Changing a Minibinder Against an LprI Family Protein

The target is a lysozyme inhibitor LprI family protein from Methylomonas.

Target sequence: MVVLQFILVLFSLNAFSNECDELPTGSGIRSDCDAKSSLETAEKELDVAYKKLLEILSKSDSYKKQADDLVESQMTWMKYREQFCSIKADINGGSSSWVASSYTYCKSGMAEQQSKELNNILSNFE

Starting binder sequence: MSEIDKRALRLLKMAFELLEEEPEQAHILMRYIIENYVSKLSPEVREEVIRALNEGIAYYERLQ

Predicted starting complex, target first:
């Protein structure tokens, strides 16, 4: 009993370790690593919501036009996000690591917001 | 060339523009074209679109 729980705690400590945690706190390199991790998570959630809504619309006789419109909207949104986050990161400035971090965090935040919007639409079908 | 052909070719171009930097989005779009457009295409366009989709999906699978 106690030995098994000790093993589970050790695995839990290792499982919670983040590869970015080995980088200096407050550094541009750590910030960039954390931002990429944040973006990856946010984009996985966005892809899930987008795929789900697109499937519902494309399989509905009533919403086939909206399925095409959603594809176009998502492509336009992706271009908008790239341009906006480039502007924001360049204005924030700093070292190349800080600029890259700002850009990536901006993209992550916009992906989270887009996921919320798509999930709001999805709630109409549940 | 039909309007459906033109739209499918535009969507295919979009998918290939995404493929390197946004591979998951490119894959979603390629699957959407397969499921919603391929059966409706004229024979010549359909053959070209299927060939491109096979190449695009193979590229995506190498990234996985």
């Amino acid at each position: 009993m106690v030995v098994l729980q000790f093993i589970l705690v050790l695995f839990s400590l290792n499982a919670f370790s983040n590869e970015c945690d080995e980088l200096p706190t407050g550094s541009g390199i750590r910030s960039d690593c954390d931002a990429k991790s944040s973006l990856e998570t946010a984009e996985k959630e966005l892809d899930v919501a987008y795929k789900k809504l697109l499937e519902i619309l494309s399989k509905s006789d009533s919403y086939k036009k909206q399925a095409d419109d959603l594809v176009e909207s998502q492509m336009t949104w992706m271009k908008y996000r790239e341009q906006f986050c480039s502007i924001k990161a360049d204005i924030n400035g700093g070292s190349s690591s800080w600029v890259a971090s700002s850009y990536t965090y901006c993209k992550s935040g916009m992906a989270e917001q887009q996921s919320k919007e798509l999930n709001n639409i999805l709630s109409n079908f549940e | 060339m039909s309007e459906i052909d033109k739209r499918a070719l535009r969507l295919l171009k979009m998918a290939f523009e995404l493929l390197e930097e946004e591979p998951e989005q490119a894959h979603i779009l390629m699957r959407y074209i397969i499921e919603n457009y391929v059966s409706k295409l004229s024979p010549e366009v359909r053959e070209e679109v299927i060939r491109a989709l096979n190449e695009g999906i193979a590229y995506y699978e190498r990234l996985q």

All structures and shifts in binding described here are computed predictions, unconfirmed by measurement.

Is the binder carrying E22D and Y32M predicted to be a weaker or stronger partner for the target than the starting design?

Prediction: Much weaker, it appears. In the starting binder, Y32 on helix 2 rests against target L54, A67 and V71 and hydrogen-bonds to both the side chain and backbone of D68. Loop residue E22 lies against target M78. The variant cannot be placed reliably, so the lost tyrosine is only a suspect. The starting design remains the incumbent, the best so far, on which each new design is built.

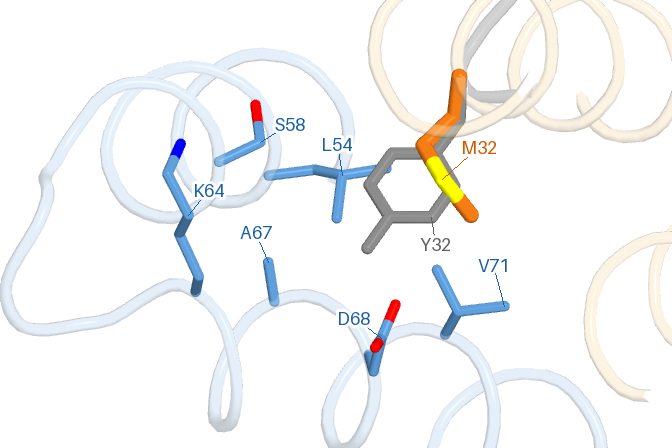
Y32M laid onto the earlier pose, with the old side chain gray, the new one orange, and target residues including L54, D68 and V71 blue. In every panel, a dashed line is a polar contact in that particular model; the discussion ignores those that don't recur across predictions.

How would you categorise E24R with R31E: expected to enhance affinity, reduce it, or leave it alone?

Prediction: Affinity-enhancing. Binder E24 sits near the like charge of target D47, whereas R24 forms a salt bridge with target E40. Position 31 goes from no lasting contact to brushing target K51. Better charge matching probably helps, though this design cannot divide the credit. Both changes carry forward.

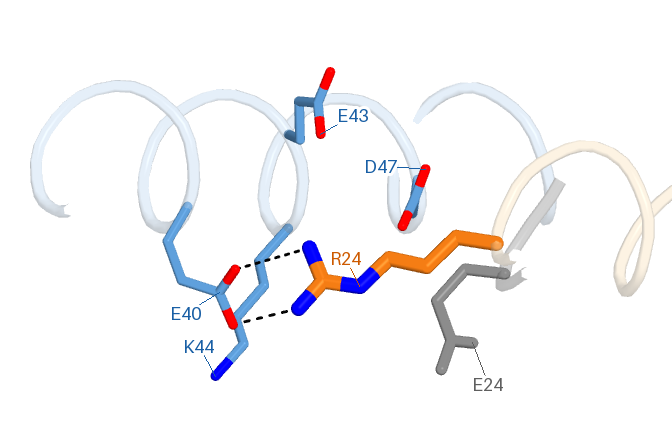
E24R beside target E40, E43, K44 and D47.

What impact do I28V and Y37M have on modelled binding strength?

Prediction: Binding strength decreases sharply. The incumbent's I28 nestles against target D47, Y50 and K51, and its Y37 hydrogen-bonds to target D68. Valine is shorter and methionine lacks the ring and hydroxyl, but no dependable complex emerges to show which matters. Neither change is kept.

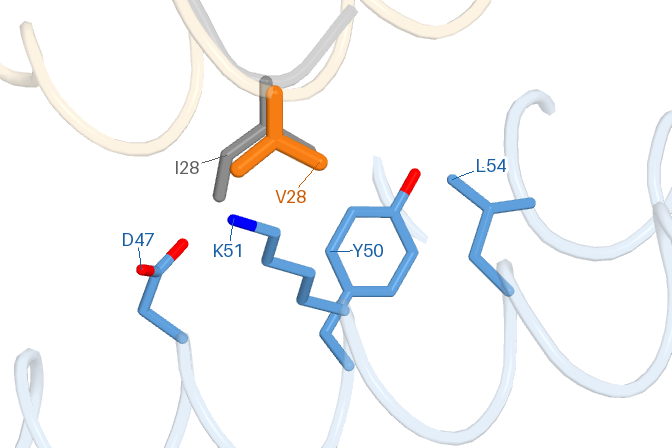
I28V among target D47, Y50, K51 and L54.

Is the variant with R10H and N36A expected to hold onto the target as well as the incumbent?

Prediction: Yes, and even better. On helix 1, H10 replaces a salt bridge to target E72 with a hydrogen bond, while on helix 2, A36 gives up a faint touch on target S58. Binder R7 now also pairs with E72, and binder L29 meets target V71, although L18 leaves target M78. Histidine may make room for R7, but neither change is tested alone. This becomes the incumbent.

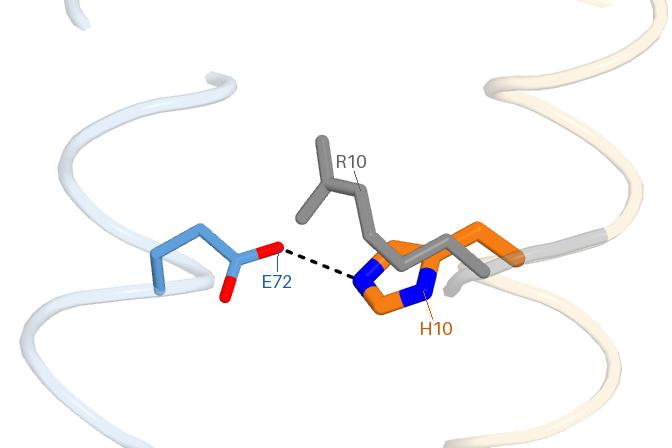
R10H beside target E72.

Is the Y37A variant modelled as a weaker or stronger partner?

Prediction: Far weaker, it appears. Y37, on helix 2, both leans on target D68 and hydrogen-bonds to it, and alanine seems too short to reach. Binder E35 also loses its hydrogen bond to target S58. The tyrosine stays.

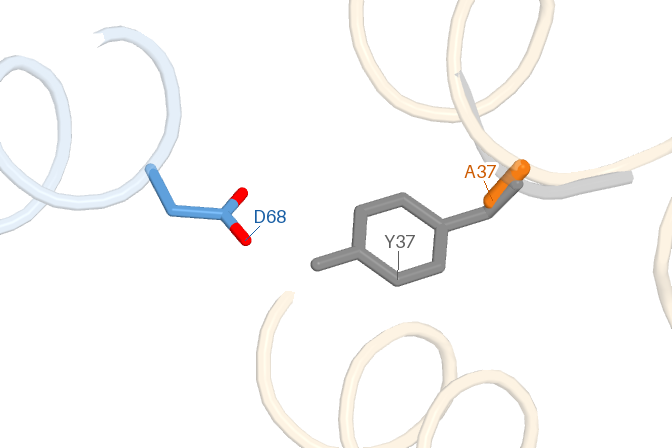
Y37A beside target D68.

Where does R7H with Q25N fall in the predictions: affinity-enhancing, affinity-reducing or affinity-neutral?

Prediction: Strongly affinity-reducing. Binder R7 forms salt bridges with target D68 and E72, which the shorter, mostly uncharged histidine only grazes. N25 keeps the contact with target M78 but loses glutamine's hydrogen bond to target D47. Lost reach at either position could be responsible, and the incumbent stands.

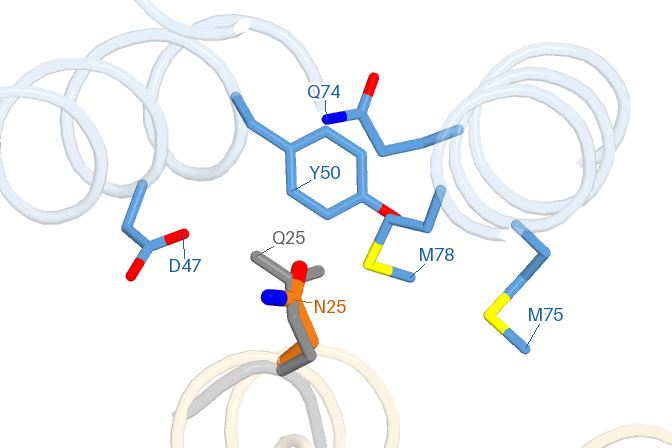
Q25N with target D47, Y50, M75 and M78.

How do Q25L and Y37R affect computed binding strength?

Prediction: Binding strength falls steeply. Leucine cannot make the hydrogen bond from Q25 to target D47, and arginine removes the ring resting on target D68. Its positive charge might seem suited to that aspartate, but without a trustworthy bound structure the result cannot be traced to contacts. Both changes are dropped.

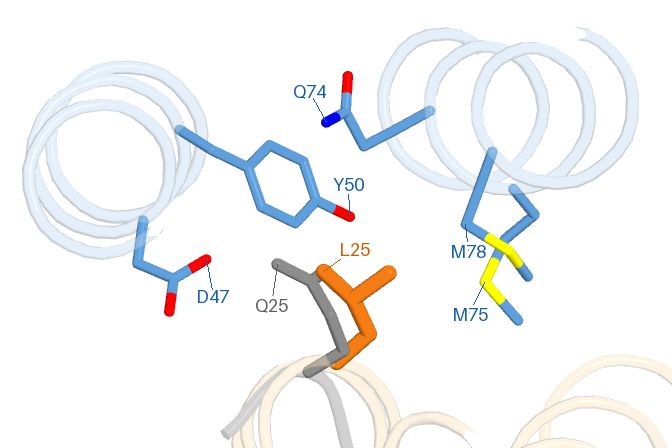
Q25L with target D47, Y50, Q74 and M78.

With R7A and Y32F, does the modelled binder still hold on as well as before?

Prediction: No, it holds on much less well. F32 keeps tyrosine's packing against target L54, S58, A67, D68 and V71, but loses the hydrogen bonds to D68. A7 gives up the salt bridges to target D68 and E72. Packing alone apparently cannot replace this polar network, though the cost of each change is unknown. The incumbent stays.

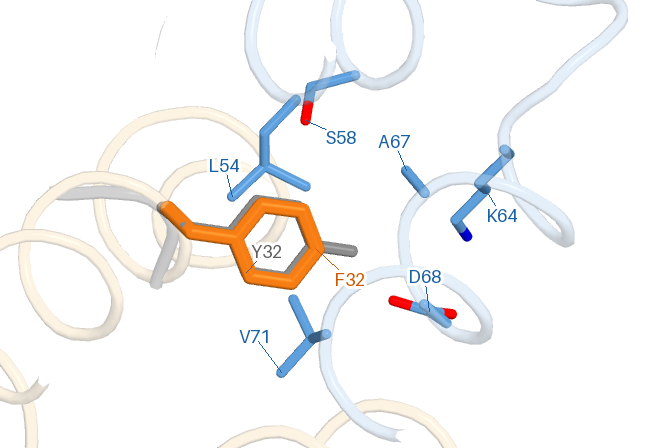
Y32F among target L54, S58, A67, D68 and V71.

Should we expect the E22Y variant to be a weaker or stronger partner?

Prediction: Stronger, it appears. In the binder's loop, E22 touches target M78 but puts a negative charge near target E82. Tyrosine keeps the M78 contact and hydrogen-bonds to target E82 and K107, plausibly turning repulsion into attraction. Nearby, binder R24 trades a salt bridge with target E43 for contact with K44. E22Y joins the incumbent.

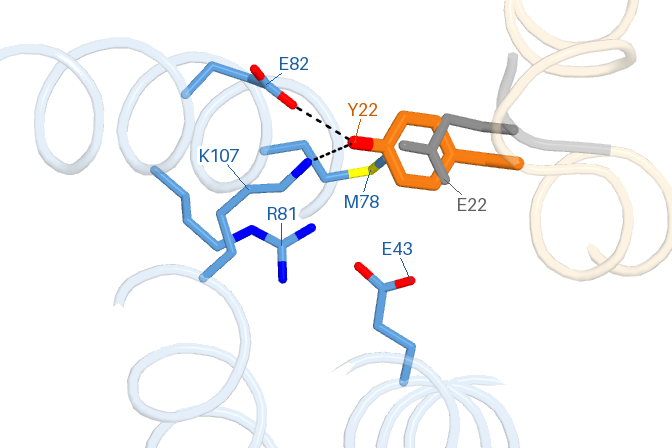
E22Y with target M78, R81, E82 and K107.

Would you class the predicted effect of E21R as affinity-enhancing, affinity-reducing or affinity-neutral?

Prediction: About affinity-neutral. E21, on helix 1, lies near the like charge of target E82. Arginine forms a salt bridge there but also approaches the positive target K107, so gain and penalty may cancel. The incumbent keeps E21.

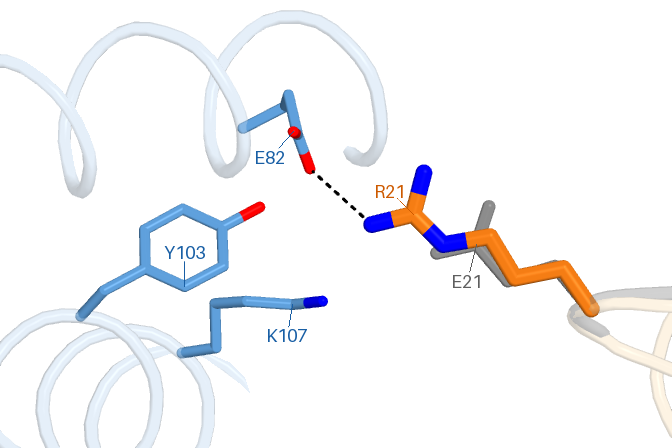
E21R with target E82, Y103 and K107.

What does R24Y do to predicted binding strength?

Prediction: Binding strength decreases greatly. In the incumbent, R24 on helix 2 pairs with target E40 and D47 and lies along K44. Tyrosine merely rests on D47, suggesting that bulk is no substitute for positive charge at this acidic patch. R24 is retained.

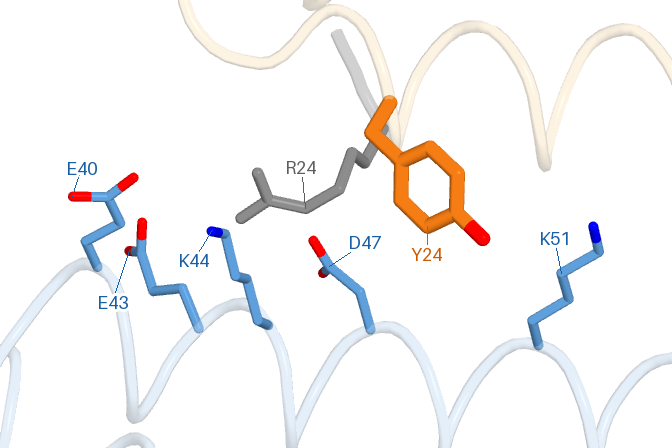
R24Y with target E40, K44 and D47.

Is the Y37S variant predicted to keep the incumbent's hold on the target?

Prediction: No, it holds on less well. Serine has a hydroxyl but apparently lacks the length to bring it to target D68, and binder Y32 stops packing against that residue too. The contacts do not explain why serine costs less than alanine. The change is discarded.

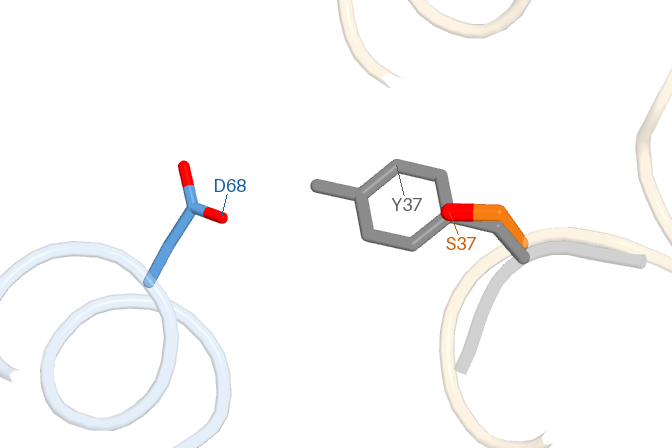
Y37S beside target D68.

Do L11E and E31P make a weaker or stronger predicted partner?

Prediction: Much weaker, it appears. Binder L11 skims target D68, V71 and E72, an unwelcoming neighbourhood for another acid. Binder E31 now has a salt bridge with target K51, which proline would remove while possibly disrupting helix 2. These explanations are conjecture, since the variant finds no convincing placement. Neither change survives.

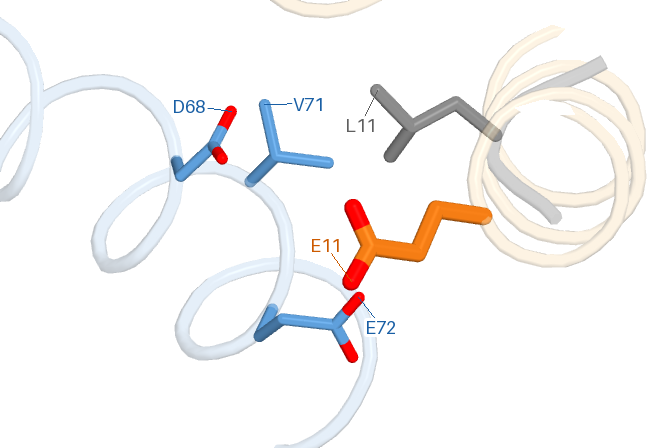
L11E laid onto the earlier pose, near target D68, V71 and E72.

Is R24E with Y32L computed to be affinity-enhancing, affinity-reducing or affinity-neutral?

Prediction: Heavily affinity-reducing. Glutamate reverses the charge facing target E40 and D47, and leucine removes both the ring lying against target L54 and V71 and the hydroxyl bonded to D68. Either could do the damage, and the bound arrangement is too uncertain to tell. The incumbent is unchanged.

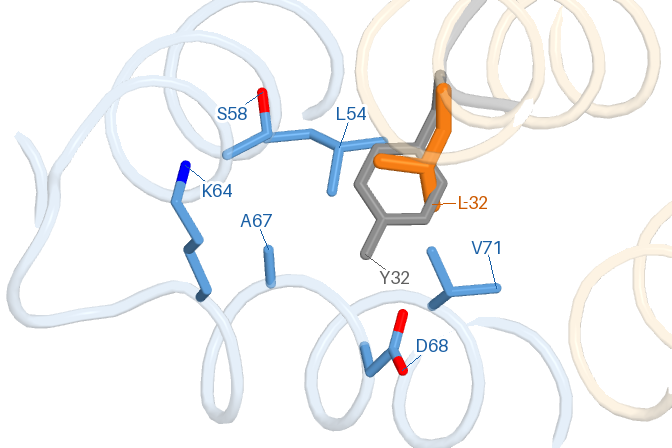
Y32L laid onto the earlier pose, among target L54, A67, D68 and V71.

What is the impact of Y37W on modelled binding strength?

Prediction: Binding strength is essentially unaffected. Tryptophan still lies against target D68 but makes no hydrogen bond to it, and the bonds from binder H10 to target E72 and binder Y22 to target E82 also lapse. Set beside alanine and serine, this suggests that a large ring matters more here than the hydroxyl. The incumbent keeps Y37.

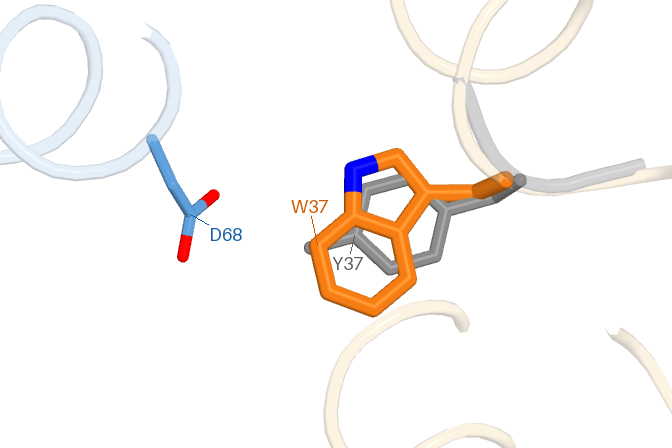
Y37W beside target D68.

Would you expect the I28E variant to hold on as well as before?

Prediction: No, it holds on far less well. Isoleucine's snug fit against target D47, Y50 and K51 gives way to a salt bridge with K51 and a like charge beside D47. Binder R24 loses its pairing with target E40, and binder Q25 its hydrogen bond to D47. New salt bridges, here and elsewhere, seem unable to repay that disruption. I28 stays.

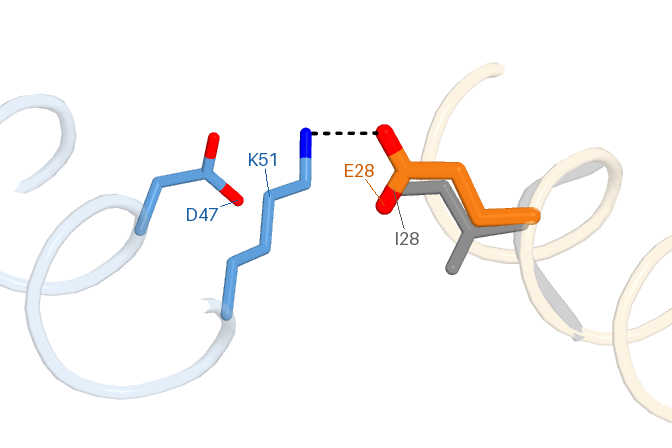
I28E with target D47 and K51, the old binder laid onto the new pose.

How does predicted binding strength respond to R24D?

Prediction: Binding strength drops sharply. The salt bridges to target E40 and D47 vanish along with the K44 contact, and aspartate sets its negative charge beside D47. As with glutamate and tyrosine, the likely lesson is that this site prefers a positive side chain. The change is rejected.

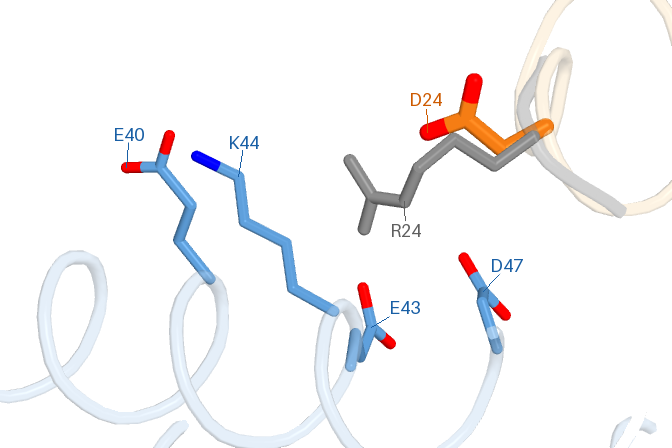
R24D with target E40, E43, K44 and D47.

Which predicted category fits L18E with E31D: affinity-enhancing, affinity-reducing or affinity-neutral?

Prediction: Strongly affinity-reducing. On helix 1, E18 keeps leucine's contact with target M75 and adds a salt bridge to K79, while the shorter D31 loses the bridge to target K51. That loss, or the cost of putting a charge against methionine, may outweigh the gain, but the changes cannot be judged separately. Neither is adopted.

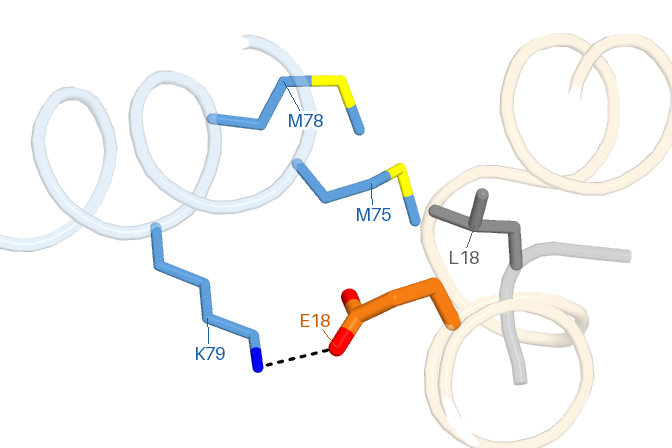
L18E with target M75, M78 and K79.

The best design overall carries R10H, E22Y, E24R, R31E and N36A. It is predicted to bind far better than the start, with a confidently modelled interface.

Final binder sequence: MSEIDKRALHLLKMAFELLEEYPRQAHILMEYIIEAYVSKLSPEVREEVIRALNEGIAYYERLQ

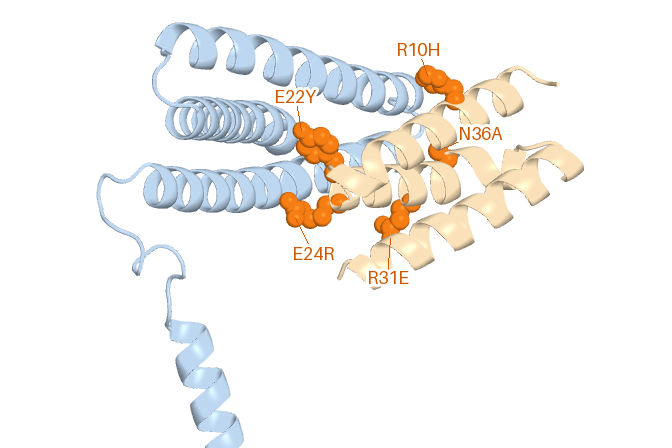
The whole final complex, with the target pale blue, the binder pale orange, and side chains that differ from the start as orange spheres.

What, then, does this target want from a binder? Along helix 2, the predictions favor a long positive side chain at 24 for target E40 and D47, a hydrophobic one at 28 against target Y50 and K51, and a large aromatic at 37 on target D68. In the loop, they favor tyrosine at 22, covering target M78 and hydrogen-bonding to E82 and K107. Single changes support each of these preferences.

Less certainly, since the evidence comes from paired changes, they favor binder R7 and H10 facing the target's acidic D68 and E72 patch, Y32 packing and hydrogen-bonding around target D68, Q25 reaching target D47, L18 against target M75, and E31 meeting target K51. They disfavor acids at 24 or 28, small residues at 37, and counting on a new salt bridge that also brings like charges together.